# Tuning a nanobody against an XRE-family helix-turn-helix domain

Our target is the XRE-family helix-turn-helix domain of a DNA-binding transcriptional regulator from Bacillaceae.

Target sequence: MENNKTIKIGRLLAKVRSVKRLSQEDVEWASHISRKTISNLENDEQIPNLYTFGKLAKALGMKPSDLLIEIEKNTNYLLVIDQETEEKD

Starting nanobody, numbered sequentially along the chain: QVQLVESGGGLVQPGGSLRLSCAASRSISSFFWMGWYRQAPGKERESVASHFSSGLTHYADSVKGRFTISRDNAKNTVYLQMNSLKPEDTAVYYCTTLEDDETELSWGQGTQVTVSS

Computed backbone of the complex, before any changes:
């Protein structure tokens, strides 16, 4: 059993929030996601489900598809997905 | 801390155009995000245009179709082309960036744009 690399998207989420000049409280108010959950997401202690992801993206002023593009290009998201679904030789 | 210097502001008549430039003291190829904010008298600073390292761009609704953000990595410069200017575009325009390994924005000192007849 190999150690699995975990998806690390929290730093990207924090960076997007920073460029939008939003506090975690601002995002909480706009998304109805608790500040504790937002903190957990940004510290990679929790992975958002699709619905939470959509609310987060909208609160950040982005289409969910655009936020996903940033995640794909700037995190290990696709790398981890490939590793977990890859068939071995 | 990266240093950002804006230029190209000025007085212009409604319907006119301006091109703002923002020169960076470091290579912008390593920046996660670069953008323009503006602040009109008595108002909060607001996002105008954004350019992510991915190539993705975003614009405030009030400027869509009139403003274009672009970058020239060779010159370490970000541009804001502003066409069809309106009096409501009057503001101080700030260049901003977030480097890959930072969590706080870097800001230029701003350049004044005044749209008036």
């Amino acid at each position: 059993m190999e150690n699995n690399k975990t998806i690390k998207i929290g730093r990207l989420l924090a960076k997007v929030r920073s460029v939008k000049r939003l506090s975690q409280e601002d995002v909480e108010w706009a998304s109805h996601i608790s500040r504790k959950t937002i903190s957990n997401l940004e510290n990679d202690e929790q992975i958002p489900n699709l619905y939470t992801f959509g609310k987060l993206a909208k609160a950040l002023g982005m289409k969910p598809s655009d936020l996903l593009i940033e995640i794909e290009k700037n995190t290990n998201y696709l790398l981890v997905i490939d590793q977990e679904t890859e068939e071995k030789d | 801390q990266v240093q950002l210097v804006e230029s190209g502001g000025g007085l212009v008549q409604p319907g006119g155009s301006l091109r703002l430039s923002c020169a960076a003291s470091r290579s912008i190829s390593s920046f996660f995000w670069m953008g323009w904010y503006r602040q009109a008298p008595g108002k909060e600073r607001e996002s105008v245009a954004s350019h992510f390292s991915s190539g993705l761009t975003h614009y405030a609704d009030s400027v869509k179709g009139r403003f274009t953000i672009s970058r020239d990595n060779a010159k370490n410069t970000v541009y804001l082309q502003m066409n069809s200017l309106k009096p409501e575009d009057t503001a101080v325009y700030y260049c901003t960036t977030l480097e890959d390994d930072e969590t706080e924005l870097s800001w230029g000192q701003g350049t004044q744009v005044t749209v008036s007849s």

None of these binders has been made or tested, so every structure and outcome is a prediction.

## Trial 1: S54N

We begin in CDR2 with S54N, and predicted binding is sharply reduced. In the parent, our best design so far, Ser54 hydrogen-bonds to the target's Glu70 and rests against its Lys73. With asparagine, the model cannot place the nanobody reliably. Perhaps the longer amide does not fit where the small hydroxyl does. We keep serine.

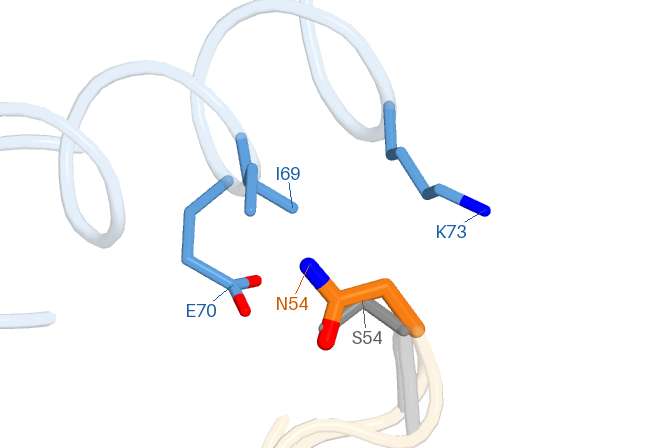
S54N laid onto the parent's pose, with the old side chain gray, the new one orange, and target residues Ile69, Glu70 and Lys73 blue. Dashes in these pictures mark polar contacts in a single prediction; the discussion ignores those that don't recur across predictions.

## Trial 2: D100S

In CDR3, D100S leaves predicted binding about the same. Asp100 hydrogen-bonds through its backbone to the target's Arg11 and Lys15. Serine keeps only the Lys15 bond, and the binder's His58 loses touch with target Met62. The acidic side chain seems dispensable, but with nothing gained, the parent stays.

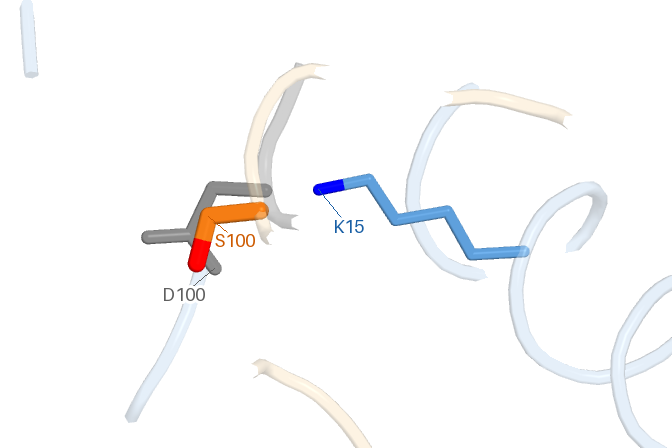
D100S beside the target's Lys15.

## Trial 3: F52K

F52K, in CDR2, comes out far behind in the prediction. Phe52 lies against the target's Met62 and Glu70, whereas the lysine variant finds no dependable binding position. You might expect lysine to pair with that glutamate, but losing the ring's broad nonpolar surface probably costs more than the charge can repay.

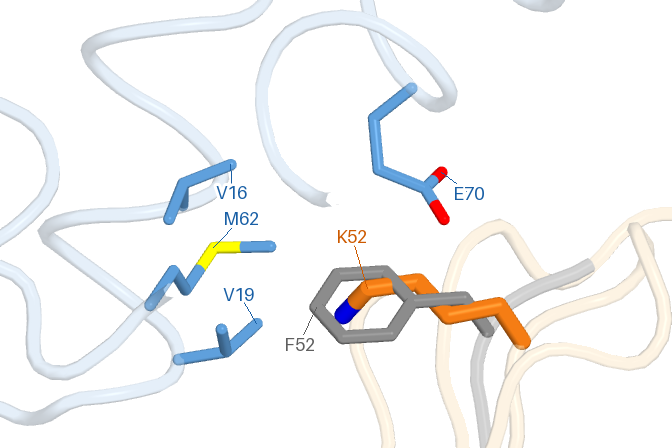
F52K laid onto the parent's pose, with target Val16, Val19, Met62 and Glu70.

## Trial 4: L56Y

With L56Y, the nanobody is much less likely to bind, by the model. Leu56, also in CDR2, sits against the target's Asp66 and Glu70. With tyrosine, the arrangement of the complex becomes too uncertain to read contacts from. A large, rigid ring may be hard to accommodate against this helix.

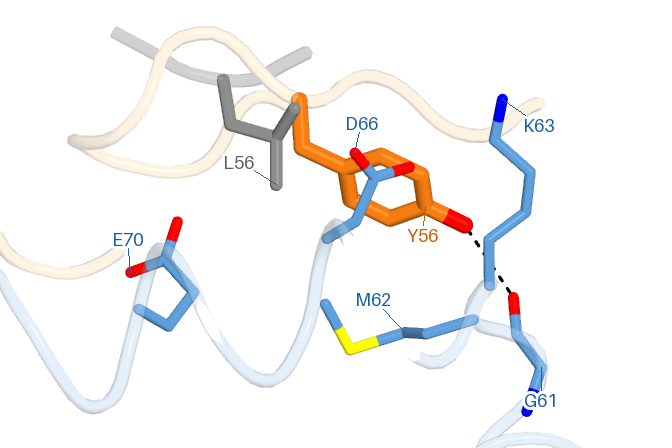
L56Y near the target's Met62, Asp66 and Glu70.

## Trial 5: L98I

Next is L98I in CDR3, and predicted binding is essentially unchanged. Both isomers touch the target's Lys15 and Val19. Elsewhere, the binder's Phe32 picks up target Val16 and Glu70, while its Ser54 lets go of target Lys73. Either branching pattern apparently serves, and we stay with leucine.

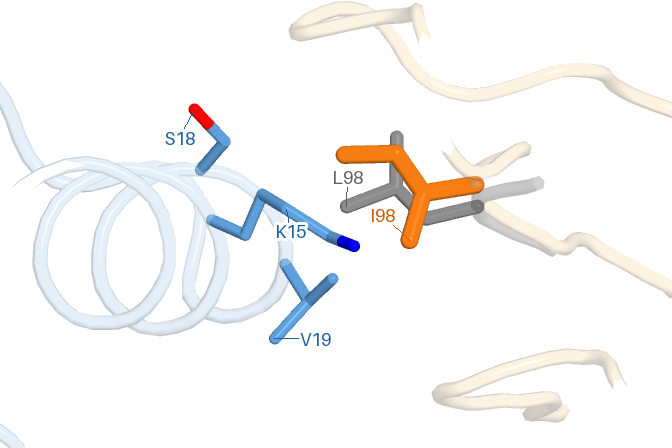
L98I with target residues Lys15, Ser18 and Val19.

## Trial 6: T103L

T103L, further along CDR3, is predicted to stabilize the complex. Thr103 offers only a backbone hydrogen bond to the target's Ser18. Leucine keeps that bond and also settles against the target's Arg11, Ala14 and Lys15, although the binder's His58 slips away from target Met62.

Why would leucine suit charged neighbors? Arginine and lysine carry their charges on long hydrocarbon stems, which, together with alanine, probably give it a nonpolar patch to cover. This design becomes the parent.

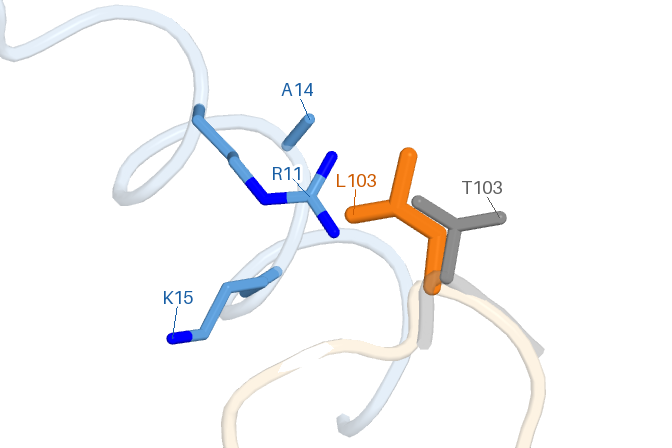
T103L with the target's Arg11, Ala14 and Lys15.

## Trial 7: H58E

Back in CDR2, H58E comes out ahead in the prediction. His58 has no lasting target contact in this parent, while glutamate forms a salt bridge with the target's Lys20. It also approaches the like charge of target Asp66, and the binder's Phe52 loses contact with target Met62. The new pairing seems to outweigh both costs, and we carry T103L/H58E forward.

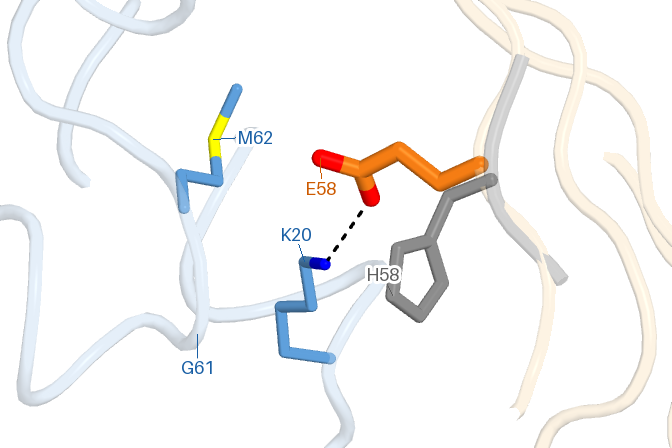
H58E near target residues Lys20, Gly61 and Met62.

## Trial 8: S53W

S53W is inferior by the score. Ser53 in CDR2 only grazes the target's Asn74, and tryptophan, for all its size, merely brushes that residue and the adjacent Lys73. A salt bridge appears between binder Asp100 and target Lys15, so the contacts do not explain the loss. Serine stays.

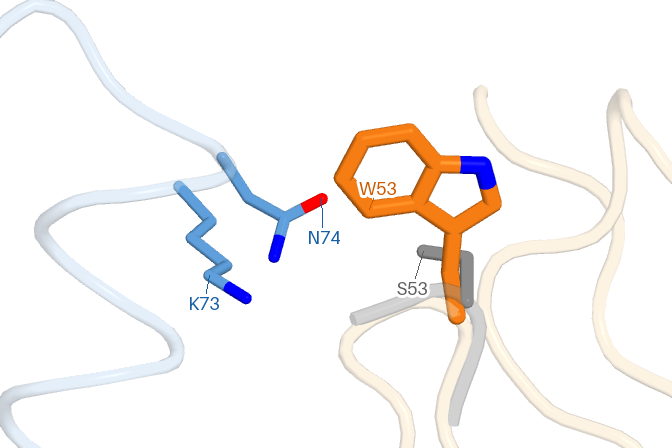
S53W beside the target's Lys73 and Asn74.

## Trial 9: L56F

Predicted binding is reduced by L56F. Leu56 now rests on the target's Asp66, and phenylalanine keeps that contact while reaching target Met62. So touching more residues need not help. Both aromatic replacements here have fallen behind, which suggests that the site prefers leucine's smaller, more adaptable shape.

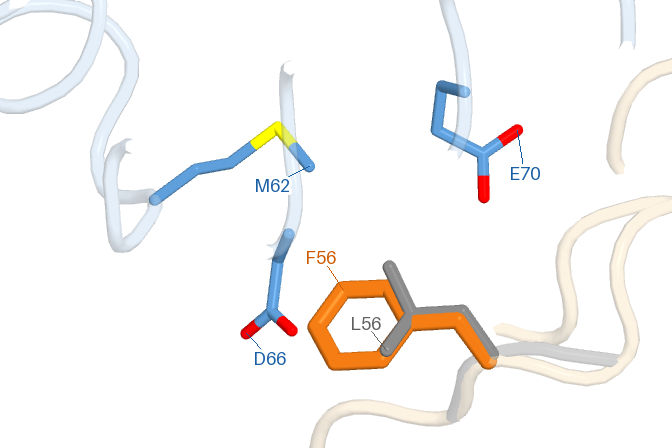
L56F with target Met62, Asp66 and Glu70.

## Trial 10: E58S

E58S is predicted to destabilize the complex. The salt bridge to the target's Lys20 disappears, and the short, neutral serine hardly reaches that lysine. Relieving any repulsion from target Asp66 apparently does not compensate. This supports the charge pair as the reason glutamate helps, and we keep Glu58.

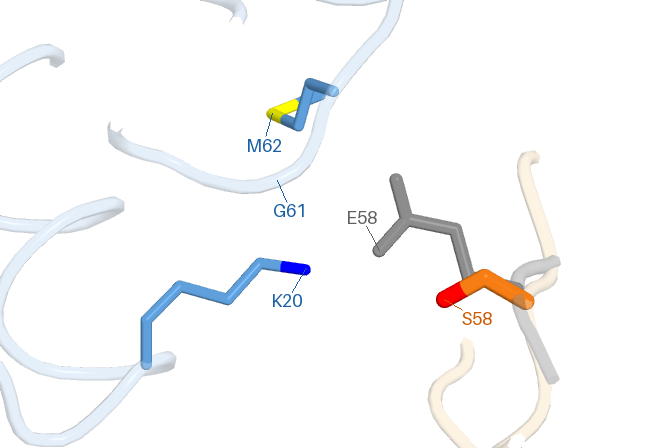
E58S near the target's Lys20, Gly61 and Met62.

## Trial 11: E102M

E102M comes out level with the parent in the prediction. Whether glutamate or methionine, this CDR3 residue only skims the target's Arg11 and Lys15. It probably lies too far toward the edge for either charge or hydrophobicity to count, and the change is set aside.

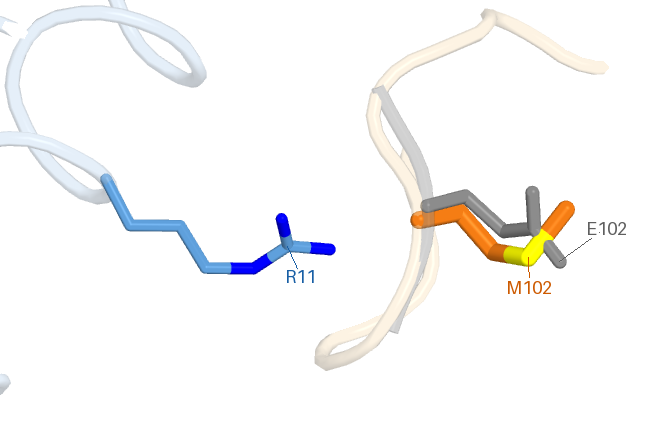
E102M beside the target's Arg11.

## Trial 12: M34A

Moving to CDR1, M34A is about as likely to bind as the parent, by the model. Neither residue has a persistent contact with the target. This position usually faces a nanobody's core, so the result tells us little about any cost to folding. Methionine remains.

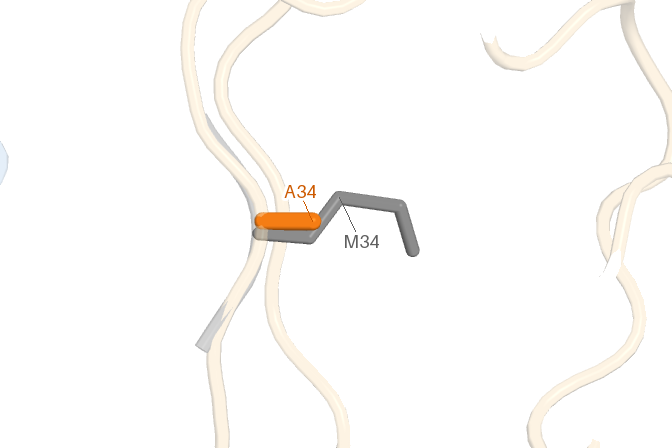
M34A, with no target residue close enough to draw.

## Trial 13: S30G

S30G makes no real difference to predicted binding. Ser30 in CDR1 does not engage the target consistently, and neither does glycine. Any extra backbone freedom brings no visible benefit, so the parent stands.

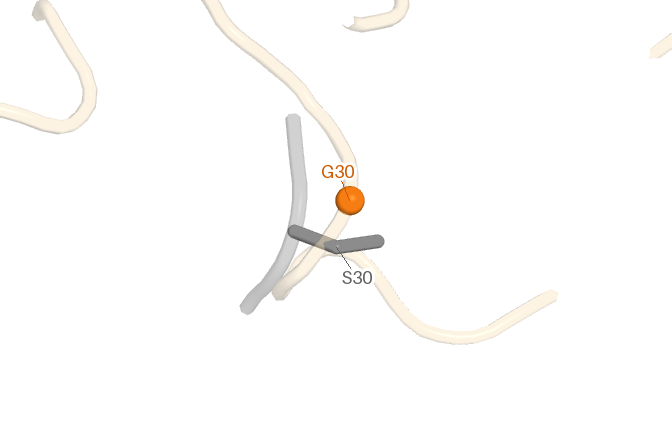
S30G, with no target residue near enough to show.

## Trial 14: F32W

With F32W, predicted binding is improved. Phe32 in CDR1 nestles among the target's Leu12, Lys15, Val16, Val19 and Asn74. Tryptophan gives up Asn74, keeps the rest and adds a hydrogen bond to target Glu70. Meanwhile, the binder's Phe52 loses a contact with target Val19.

An indole offers both a broad nonpolar face and an NH donor, which plausibly suits a hydrophobic patch bordered by a carboxylate. Our parent is now T103L/H58E/F32W.

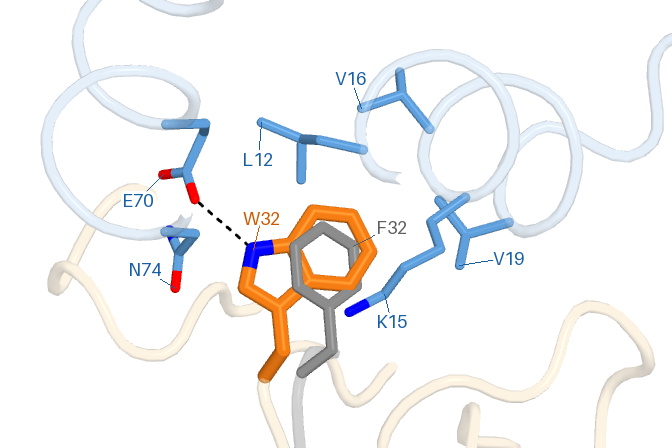
F32W among target residues Leu12, Lys15, Val16, Val19, Glu70 and Asn74.

## Trial 15: W33F

Next door, W33F makes the nanobody less likely to bind, by the model. Both rings lean on the target's Val19, so the contacts alone give no explanation. The smaller ring may cover the valine less fully or give less support to neighboring loops. We retain Trp33.

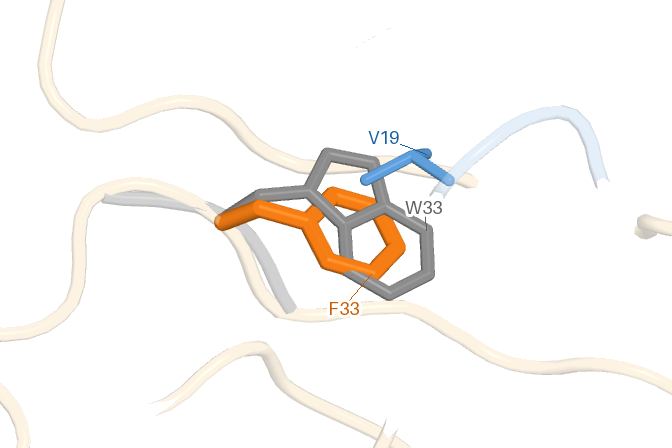
W33F beside the target's Val19.

## Trial 16: S53W

S53W, now on the parent carrying Trp32, comes out behind in the prediction again. Serine and tryptophan each make only glancing contact with the target's Asn74. The cause remains unclear, though the added bulk may disturb CDR2 while burying little target surface.

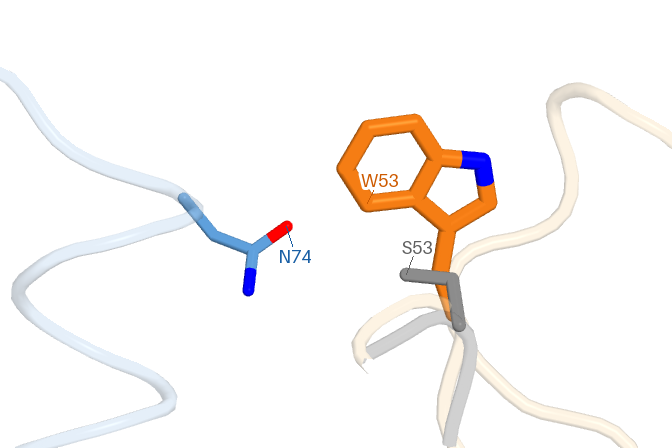
S53W next to the target's Asn74.

## Trial 17: S30G

S30G also returns on this parent, and predicted binding is effectively unchanged. As before, neither residue holds a contact with the target, and we keep serine.

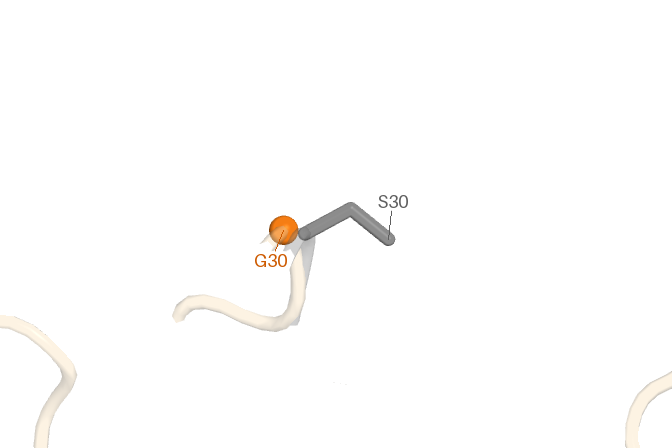
S30G, with the target too distant to draw.

## Trial 18: W32Y

By the score, W32Y is inferior to the parent. Like tryptophan, tyrosine hydrogen-bonds to the target's Glu70 and touches its Leu12, Lys15 and Val19, but it trades target Val16 for Asn74. Elsewhere, binder Phe52 regains target Val19, binder Ser53 hydrogen-bonds to target Asn74, and binder Ser54 makes a backbone hydrogen bond to target Lys73.

These additions do not rescue the design. A bond to Glu70 seems insufficient by itself, and tryptophan's fuller coverage of the hydrophobic patch probably matters too.

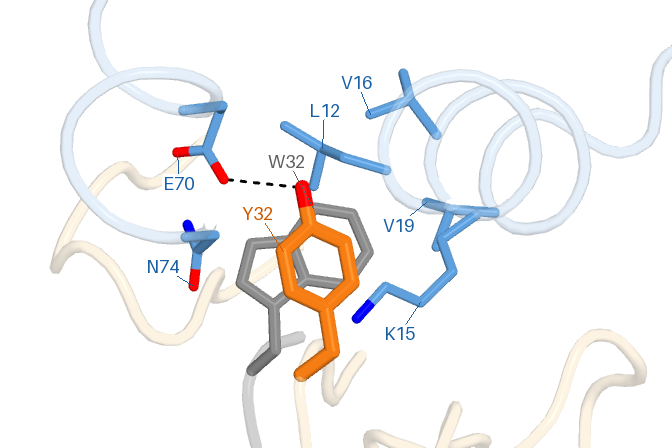
W32Y among the target's Leu12, Lys15, Val16, Val19, Glu70 and Asn74.

## What the predictions favor

The best design overall carries F32W/H58E/T103L and comes out far ahead of the start in the prediction, with a confidently modelled interface.

Final sequence: QVQLVESGGGLVQPGGSLRLSCAASRSISSFWWMGWYRQAPGKERESVASHFSSGLTEYADSVKGRFTISRDNAKNTVYLQMNSLKPEDTAVYYCTTLEDDELELSWGQGTQVTVSS

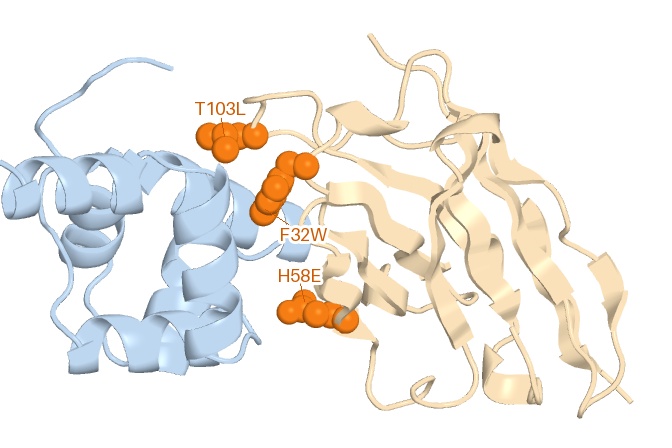
The whole final complex, with the target pale blue, the binder pale orange and the side chains of F32W/H58E/T103L as orange spheres.

So what does this target want? The predictions favor nonpolar coverage of its helix from Arg11 to Val19. The binder supplies this with tryptophans at 32 and 33, leucine at 103, and leucine or isoleucine at 98. Its Tyr37, Arg45, Leu105 and Trp107 gather around target Arg21, although no trial tests them.

Around that surface, the predictions favor well-placed polar partners: an acid at binder position 58 for target Lys20, and hydrogen bonds from binder Trp32 and Ser54 to target Glu70. The CDR3 backbone adds bonds to the target's Arg11 and Ser18.

Finally, the predictions argue against shrinking either CDR1 tryptophan or losing the salt bridge from Glu58. In CDR2, they favor phenylalanine over lysine at 52, small serines at 53 and 54, and leucine over an aromatic ring at 56.